Target, the KfrA N-terminal DNA-binding domain-containing protein from Sphingomonas (possibly one domain of it): MTDGTTSPQVSPQPTTSPPPSNHRPSTIERAYQLARSGSCGSVDDVRRSLVAEGHDSVLAHLSGPTIRRALAALCKSAVETR

Starting antibody Fv: VH: QVQLVQSGAEVKKPGSSVKVSCKASGGSLRFQFVSWVRQAPGQGLEWMGWIFLFLSTANYAQKFQGRVIITADESSNTAYMELNSLKSEDTAVYYCAKPGVDDYSSDSDLDLLILAIWGQGTMVTVSS VL: DIVLTQTPLSLPVSLGDQASISCRSSQSLLDSDGDNYLHWYLQKPGQSPKLLIYKASNRFSGVPDRFSGSGSGTDFTLKISRVEAEDLGVYFCSQDLEPLHTTFGAGTKLELK

Here is the predicted structure of the unmutated complex.
């Protein structure tokens, strides 16, 4: 195998980092951003904001109990750290 | 599958600081909560805080507020716990632990802070 | 903060005995989603804690069926139908109903008579 081509990065590349803050995050990434922002007091607030921002399939993305509790914890953490 | 490997044991003097690392292999910590839990010799488990690696959002138990700093480096898949102003009563084994879910975007039935995966522990001894 | 009170603190047994450990919470751990956010861990000597039971009654992967959890609200029980040598150690309950304020019980040491 030739090595140096294209080589060598085998693990996840940090160079695929999203661009600066103007990047359009996925629905899930945006959900977490909204939860942390302090502008959402609940998972339902996060859902409503995602819908208002034009995200598709929001209910499906947020239907699992694990993601809902993660978002709730982040919303609560954002309030307590203000 | 996912394994958490912690940095080695440390001996510290009172008033100093310690920083323990917790590196995951076999899965990404990006959308994970990583908790830190300590156990003094012969004592029970004491939760110190968690970090959600995405956006580096941390939350601390009130007892440790102001002395503990929990951070992460998403690119190295590593969480850190730093405890400052060490006292002899901080002598303990320090654990990192995480839920059994992969990325919280799945339909997993396992819950948010169910600590399914534990690091091996890091003994921190504060000599007085 | 939610306080978890375990009883007994020490439980001497003979191998083959049934064992029963109680965890009582100062507040209901039943969430609006219908689940109780109470979990059980075993710590064997010299080892990290291991998850046994999550959400009151669900056995974690690889946990033998001689372990069972029950209860709802404020009162929870872990039972071992036939104690084996590998079951000895300290059992902790924990709650994460309030995920910003996770707490543990003080532990119950299961030990040979």
């Amino acid at each position: 195998m030739t090595d140096g081509t294209t080589s060598p990065q085998v693990s996840p590349q940090p160079t695929t980092s999203p661009p600066p803050s103007n990047h359009r995050p996925s629905t899930i990434e945006r959900a977490y951003q909204l939860a942390r922002s302090g502008s959402c007091g609940s998972v339902d607030d996060v859902r409503r904001s995602l819908v208002a921002e034009g995200h598709d399939s929001v209910l499906a993305h947020l239907s699992g109990p694990t993601i809902r509790r993660a978002l709730a914890a982040l919303c609560k953490s954002a309030v307590e750290t203000r | 599958q996912v394994q958490l490997v912690q940095s080695g044991a440390e001996v510290k003097k009172p008033g100093s600081s310690v920083k323990v690392s917790c590196k995951a292999s076999g899965g990404s910590l990006r959308f994970q909560f990583v908790s830190w839990v300590r156990q003094a010799p012969g004592q029970g488990l004491e939760w110190m805080g968690w970090i959600f690696l995405f956006l580096s959002t941390a939350n601390y138990a009130q007892k440790f507020q102001g002395r503990v700093i929990i951070t992460a480096d998403e690119s190295s898949n590593t969480a850190y716990m730093e405890l400052n102003s060490l006292k002899s009563e901080d002598t303990a084994v320090y654990y990192c632990a995480k839920p059994g879910v992969d990325d919280y975007s799945s339909d997993s039935d396992l819950d948010l802070l169910i600590l399914a995966i534990w690091g091996q522990g890091t003994m921190v001894t504060v000599s007085s | 903060d939610i306080v978890l009170t375990q009883t007994p603190l020490s439980l001497p047994v003979s191998l083959g005995d049934q064992a029963s450990i109680s965890c009582r919470s100062s507040q209901s751990l039943l969430d609006s989603d219908g689940d109780n956010y109470l979990h059980w861990y075993l710590q064997k000597p010299g080892q990290s804690p291991k998850l046994l039971i999550y959400k009151a009654s669900n056995r974690f992967s690889g946990v033998p069926d001689r372990f069972s959890g029950s209860g709802s609200g404020t009162d929870f029980t872990l039972k071992i139908s036939r104690v084996e040598a590998e079951d000895l150690g300290v059992y902790f309950c924990s709650q994460d109903l309030e995920p910003l304020h996770t707490t543990f019980g003080a532990g119950t040491k299961l030990e040979l008579k």

The site is helical and draws on two stretches of the target, one around Glu29, Tyr32 and Arg36, the other around Thr66, Arg69, Ala70 and Leu74. Heavy-chain CDR-H1 and CDR-H2 cover the first and reach into the second, where CDR-H3 and the light chain also sit. Antibody residues carry the prefix H: or L: and are numbered sequentially along each chain; unprefixed residues belong to the target.

Every structure and every verdict on binding here is computed, not measured. Each round is compared with the parent sequence, the best design up to that point.

Round 1. What does L:Y37R do in CDR-L1?

Result: Predicted binding is improved, and L:Arg37 is carried forward. The tyrosine lay against Arg69, and the arginine does too, despite bringing like charges together. Meanwhile H:Tyr104 leaves Thr66 for Ile28 and Ile67. Arginines can stack, and the CDR-H3 adjustment may help, but the contacts do not clearly explain the gain.

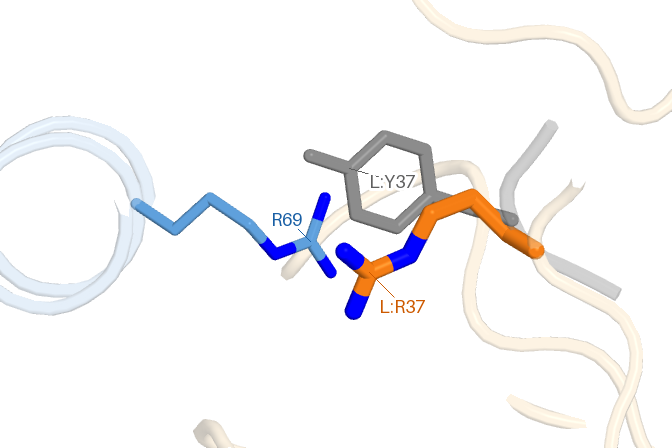
L:Y37R beside Arg69, with the old side chain in gray, the new one in orange and target residues in blue. Only one of the repeated predictions is pictured each time, with dashes for its possible hydrogen bonds; the discussion ignores those that don't recur across predictions.

Round 2. How do L:D96N and L:L100P fare together in CDR-L3?

Result: The pair comes out ahead in the prediction, and both changes join the parent sequence. L:Asn96 gives up the aspartate's salt bridge with Arg69 but keeps the backbone hydrogen bond. L:Pro100 touches Ala73 and Lys76 as the leucine did, and exchanges Ser77 for Glu80. H:Trp50 now meets Ala73, and H:Asn59 hydrogen-bonds to Ser77. A compact, rigid proline may let CDR-H2 settle closer, though neither change is tested alone.

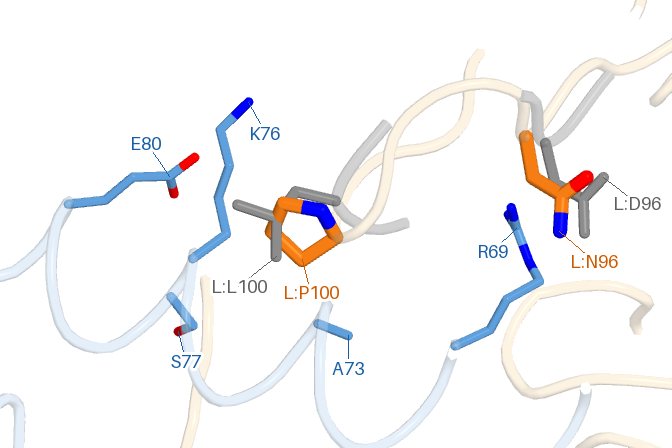
L:L100P and L:D96N with Arg69, Ala73, Lys76, Ser77 and Glu80.

Round 3. What follows from H:P99S in CDR-H3 with L:H101R in CDR-L3?

Result: There is a large predicted loss, and the parent sequence stays. Neither residue at H:99 has a lasting target contact. L:His101 only grazed Glu80, whereas the arginine forms a salt bridge with it. However, H:Trp50 and L:Pro100 both lose Ala73, and H:Tyr104 loses Ile67. The new ion pair and an added contact between H:Leu112 and Thr66 apparently cannot make up for that packing.

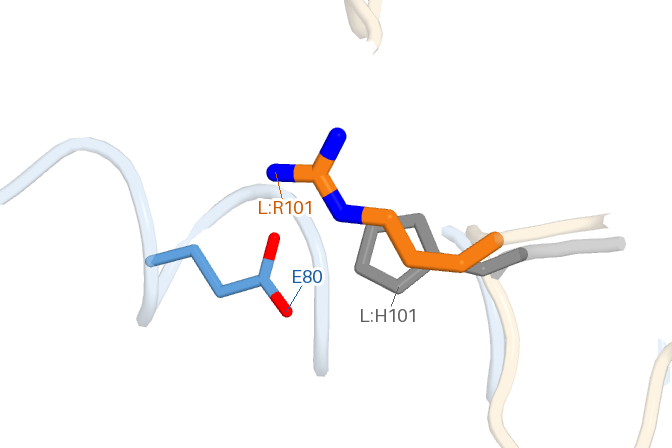
L:H101R beside Glu80.

Round 4. What about H:T57I in CDR-H2 combined with L:P100D?

Result: The variant is far inferior by the score and is dropped. Isoleucine still touches Arg36 and Leu74, but lacks the hydroxyl for threonine's hydrogen bond to Arg36. L:Asp100 forms a salt bridge with Lys76, yet gives up Ala73 and sits near the like-charged Glu80. H:Asn59 also loses its hydrogen bonds to Ser77 and Glu80. Either change could be responsible.

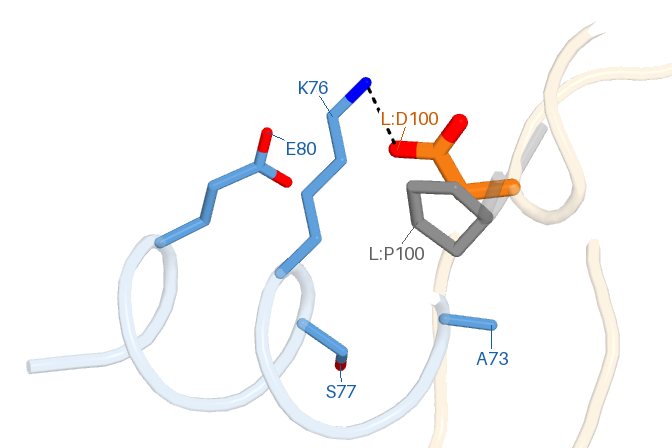
L:P100D with Ala73, Lys76, Ser77 and Glu80.

Round 5. How does H:S106L affect the design?

Result: This change is predicted to impair binding severely and is not kept. The CDR-H3 serine had no persistent target contact, and leucine only brushes Thr66. Yet the pose shifts, removing the H:Thr57 hydrogen bond to Arg36, the H:Leu110 backbone hydrogen bond to Thr66 and the H:Trp50 contact with Ala73. The small polar residue may matter for the loop's shape.

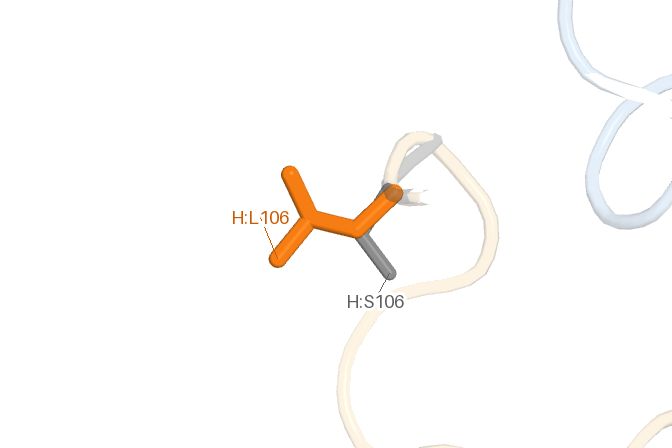
H:S106L, with no target residue near enough to be drawn.

Round 6. What happens with H:R30G in CDR-H1?

Result: Predicted binding is sharply reduced, so the arginine stays. It formed a salt bridge with Glu29, and with glycine the antibody has no reliably modelled placement. Losing the charge pair is a plausible cause, perhaps compounded by a more flexible backbone.

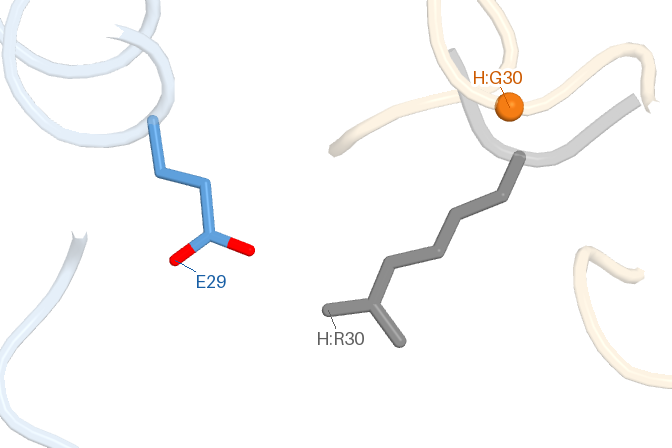
H:R30G beside Glu29.

Round 7. Where do L:R37Q and L:P100L leave the design?

Result: It falls far behind in the prediction, and both changes are discarded. Glutamine makes only a glancing contact with Arg69, where the arginine packed. The restored L:Leu100 touches Lys76 and Glu80 but not Ala73. Although H:Leu112 gains Ala70, H:Trp50 loses Ala73 and H:Asn59 loses Ser77, undoing contacts that appeared in round 2.

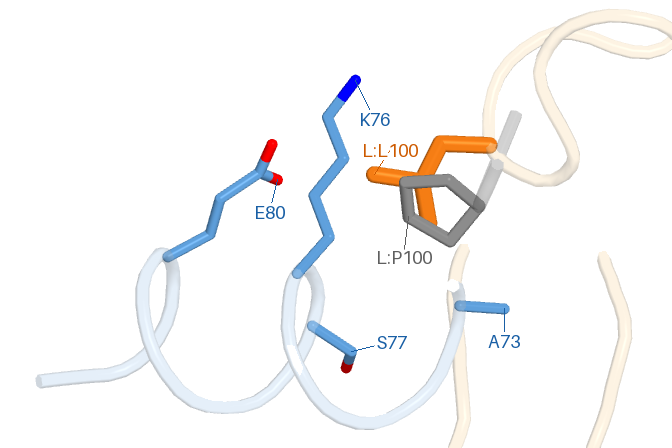
L:P100L with Ala73, Lys76, Ser77 and Glu80.

Round 8. And L:R37W together with L:P100L?

Result: The predicted loss is large, and the parent sequence stands. Tryptophan lies against Arg69 without the like-charge penalty, while L:Leu100 keeps only Ala73. H:Phe54, H:Leu55 and H:Leu112 pick up contacts, but H:Trp50 loses Ala73 and Ser77, and H:Thr57 no longer packs against Arg36. Rounds 7 and 8 both remove the proline and both replace L:Arg37, so their effects cannot be separated.

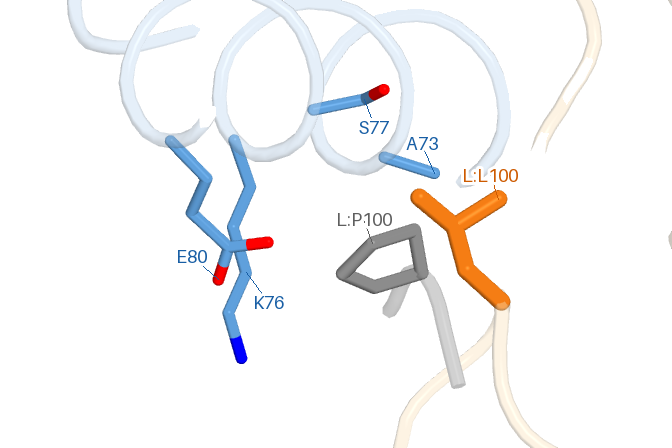
L:P100L in this variant, with Ala73, Lys76, Ser77 and Glu80.

Round 9. What comes of H:Y104V in CDR-H3 with L:L97Q in CDR-L3?

Result: The pair is inferior by the score and is set aside. H:Tyr104 rested on Thr66, Ile67 and Ala70 and made a backbone-to-backbone hydrogen bond with Ile67. Valine only skims Ile28, Tyr32, Thr66 and Ile67, probably being too short to fill the space. L:Gln97 lacks the backbone hydrogen bond that the leucine made to Arg69, so both changes weaken contacts.

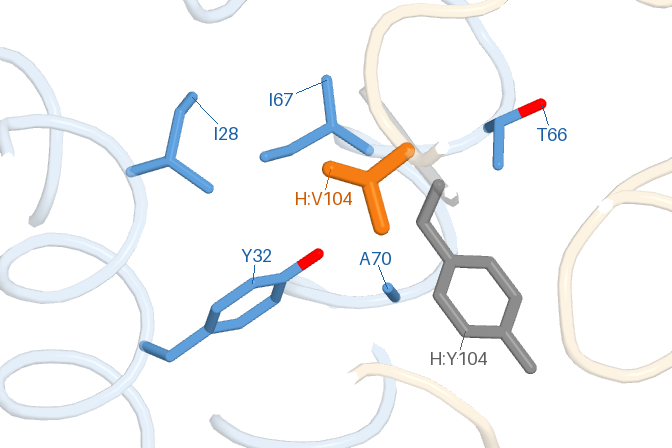
H:Y104V with Ile28, Tyr32, Thr66, Ile67 and Ala70.

Round 10. What is the effect of H:F33Y in CDR-H1?

Result: Predicted binding is greatly reduced, and phenylalanine is retained. Its ring sat against Ala70 and Leu74, while the tyrosine variant yields no dependable model of the complex. The only addition is a hydroxyl, suggesting that this nonpolar spot offers it neither room nor a hydrogen-bond partner.

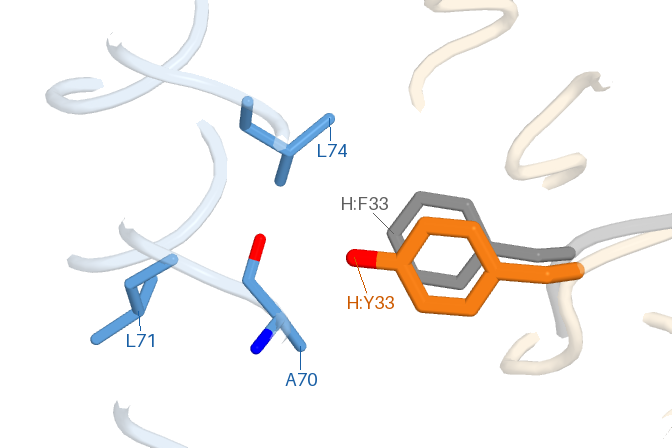
H:F33Y overlaid on the parent's pose, with Ala70, Leu71 and Leu74.

Round 11. How does H:F52H in CDR-H2 compare?

Result: It comes out far behind in the prediction and is dropped. The phenylalanine touched both Tyr32 and Leu74, spanning the site's two stretches. With histidine, the antibody's position becomes uncertain. A smaller, more polar ring probably suits this hydrophobic surface poorly.

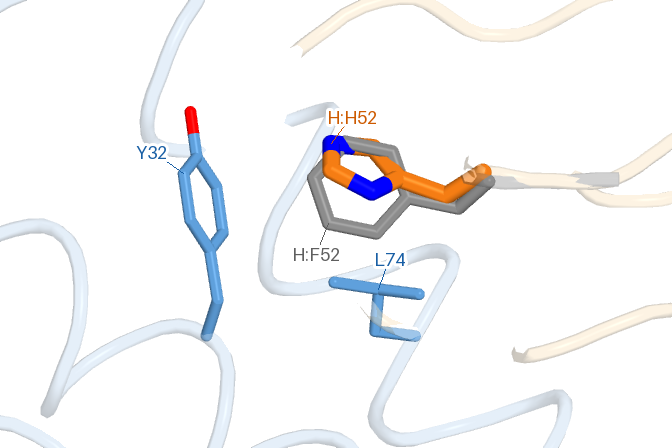
H:F52H overlaid on the parent's pose, with Tyr32 and Leu74.

Round 12. What do H:L55R in CDR-H2 and H:S108G in CDR-H3 do?

Result: Together they are predicted to impair binding heavily, and neither is kept. H:Leu55 lay against Gln33 and Arg36, and H:Ser108 made a backbone hydrogen bond with Thr66. The variant cannot be placed with confidence. Arginine might repel Arg36, or glycine might loosen the loop, but this round cannot tell which matters.

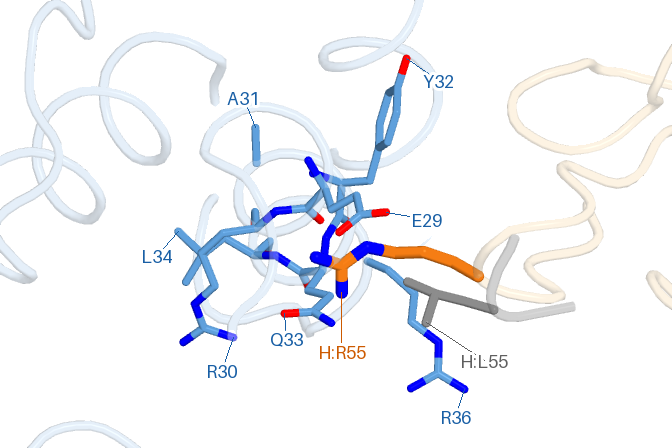
H:L55R overlaid on the parent's pose, with target residues Glu29 to Leu34 and Arg36.

Round 13. What does H:R30E bring?

Result: It brings a large predicted loss, so H:Arg30 remains. Glutamate puts a negative charge where arginine paired with Glu29, and no trustworthy pose emerges. Since glycine has the same effect, the missing salt bridge is a simpler explanation than repulsion alone.

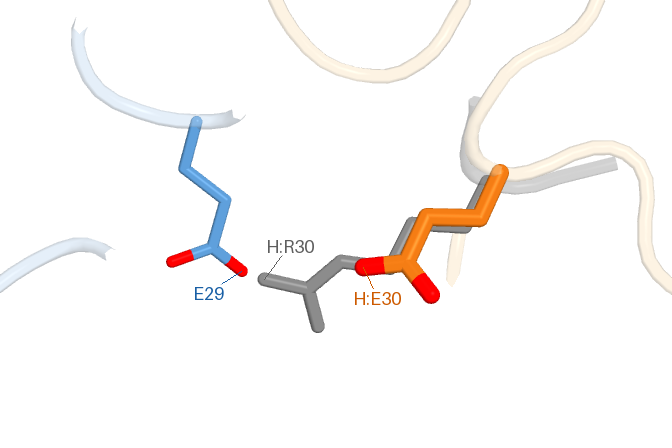
H:R30E overlaid on the parent's pose, with Glu29.

Round 14. How do H:P99S and H:L112I fare together in CDR-H3?

Result: The variant is superior by the score and becomes the parent sequence. H:Ser99, like the proline, makes no lasting target contact. H:Leu112 touched Arg69 and Ala73, whereas the branched isoleucine rests on Ala70. H:Val101 gains Thr66, although L:Asp33 loses a salt bridge with Arg68. The loop may now fit the helix more snugly. H:P99S also features in the large loss of round 3, so its own contribution remains unknown.

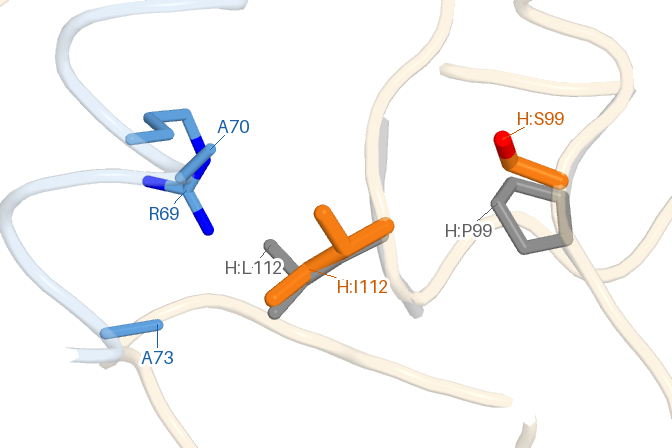
H:L112I and H:P99S with Arg69, Ala70 and Ala73.

Round 15. What happens when H:W50S in CDR-H2 accompanies H:S108Y?

Result: Predicted binding is much reduced, and both changes are discarded. H:Trp50 covered Ala73, Leu74 and Ser77, and H:Ser108 hydrogen-bonded to Thr66 through the backbone. Neither replacement holds a steady target contact, and H:Tyr104 loses Thr66 and Ile67. L:Asp31 and L:Asp33 gain salt bridges with Arg69, and H:Ile112 meets Thr66, but these seem poor compensation for the lost aromatic packing.

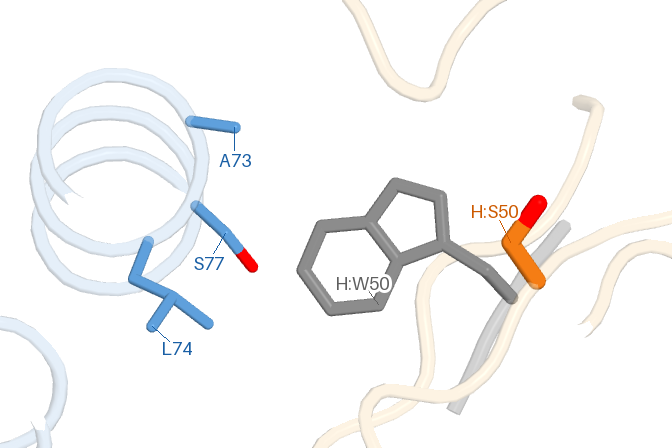
H:W50S with Ala73, Leu74 and Ser77.

Round 16. What does H:F52T do?

Result: It gives a predicted loss and is not kept. Threonine loses Tyr32 and scarcely reaches Leu74. H:Phe31 and H:Tyr104 find Ile28, and H:Phe31 adds a backbone hydrogen bond to Tyr32, but H:Tyr104 loses Thr66 and Ala70, and H:Ser108 loses its bond to Thr66. As with histidine, a large nonpolar ring appears to be missed. The contacts do not explain why threonine costs less.

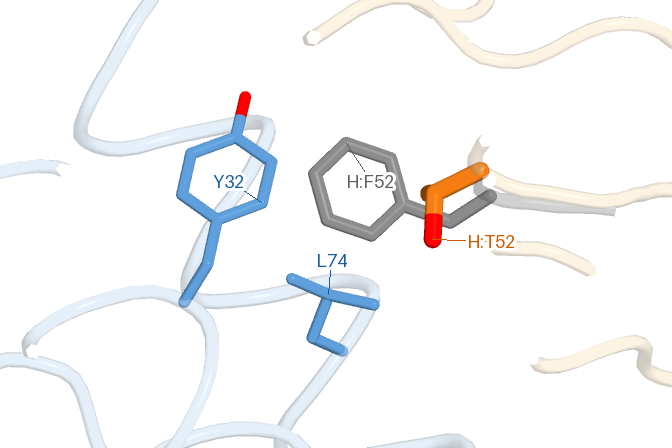
H:F52T with Tyr32 and Leu74.

The best design overall is that of round 14, carrying L:Y37R, L:D96N, L:L100P, H:P99S and H:L112I. It is far superior to the start by the score, and its interface is predicted with confidence.

Final sequence: VH: QVQLVQSGAEVKKPGSSVKVSCKASGGSLRFQFVSWVRQAPGQGLEWMGWIFLFLSTANYAQKFQGRVIITADESSNTAYMELNSLKSEDTAVYYCAKSGVDDYSSDSDLDILILAIWGQGTMVTVSS VL: DIVLTQTPLSLPVSLGDQASISCRSSQSLLDSDGDNRLHWYLQKPGQSPKLLIYKASNRFSGVPDRFSGSGSGTDFTLKISRVEAEDLGVYFCSQNLEPPHTTFGAGTKLELK

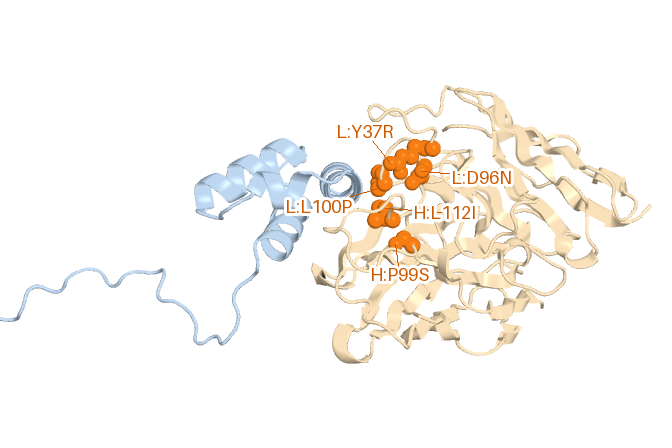
The whole final complex, with the target in pale blue, the antibody in pale orange and side chains that differ from the start as orange spheres.

Against this target, the predictions favor an aromatic core over Tyr32, Ala70, Ala73 and Leu74, with a positive charge facing Glu29. Single changes give the firmest support for phenylalanine at H:33 and H:52, arginine at H:30 and a small polar serine at H:106. They also favor arginine over tyrosine at L:37, beside Arg69.

Paired changes suggest, less certainly, large aromatics at H:50 and H:104, leucine and threonine at H:55 and H:57 beside Arg36, a compact proline at L:100 and isoleucine at H:112. The favored design also holds Thr66, Ile67 and Arg69 through backbone hydrogen bonds from CDR-H3 and CDR-L3, pairs H:Asp111 with Arg69, and hydrogen-bonds H:Asn59 to Ser77 and Glu80.

The predictions argue against making the core smaller or more polar, removing the charge at H:30, or placing a bulky hydrophobic residue at H:106. They also caution against trading packing for charge pairs: each variant that gains a salt bridge to Arg69, Lys76 or Glu80 loses other contacts and comes out far behind.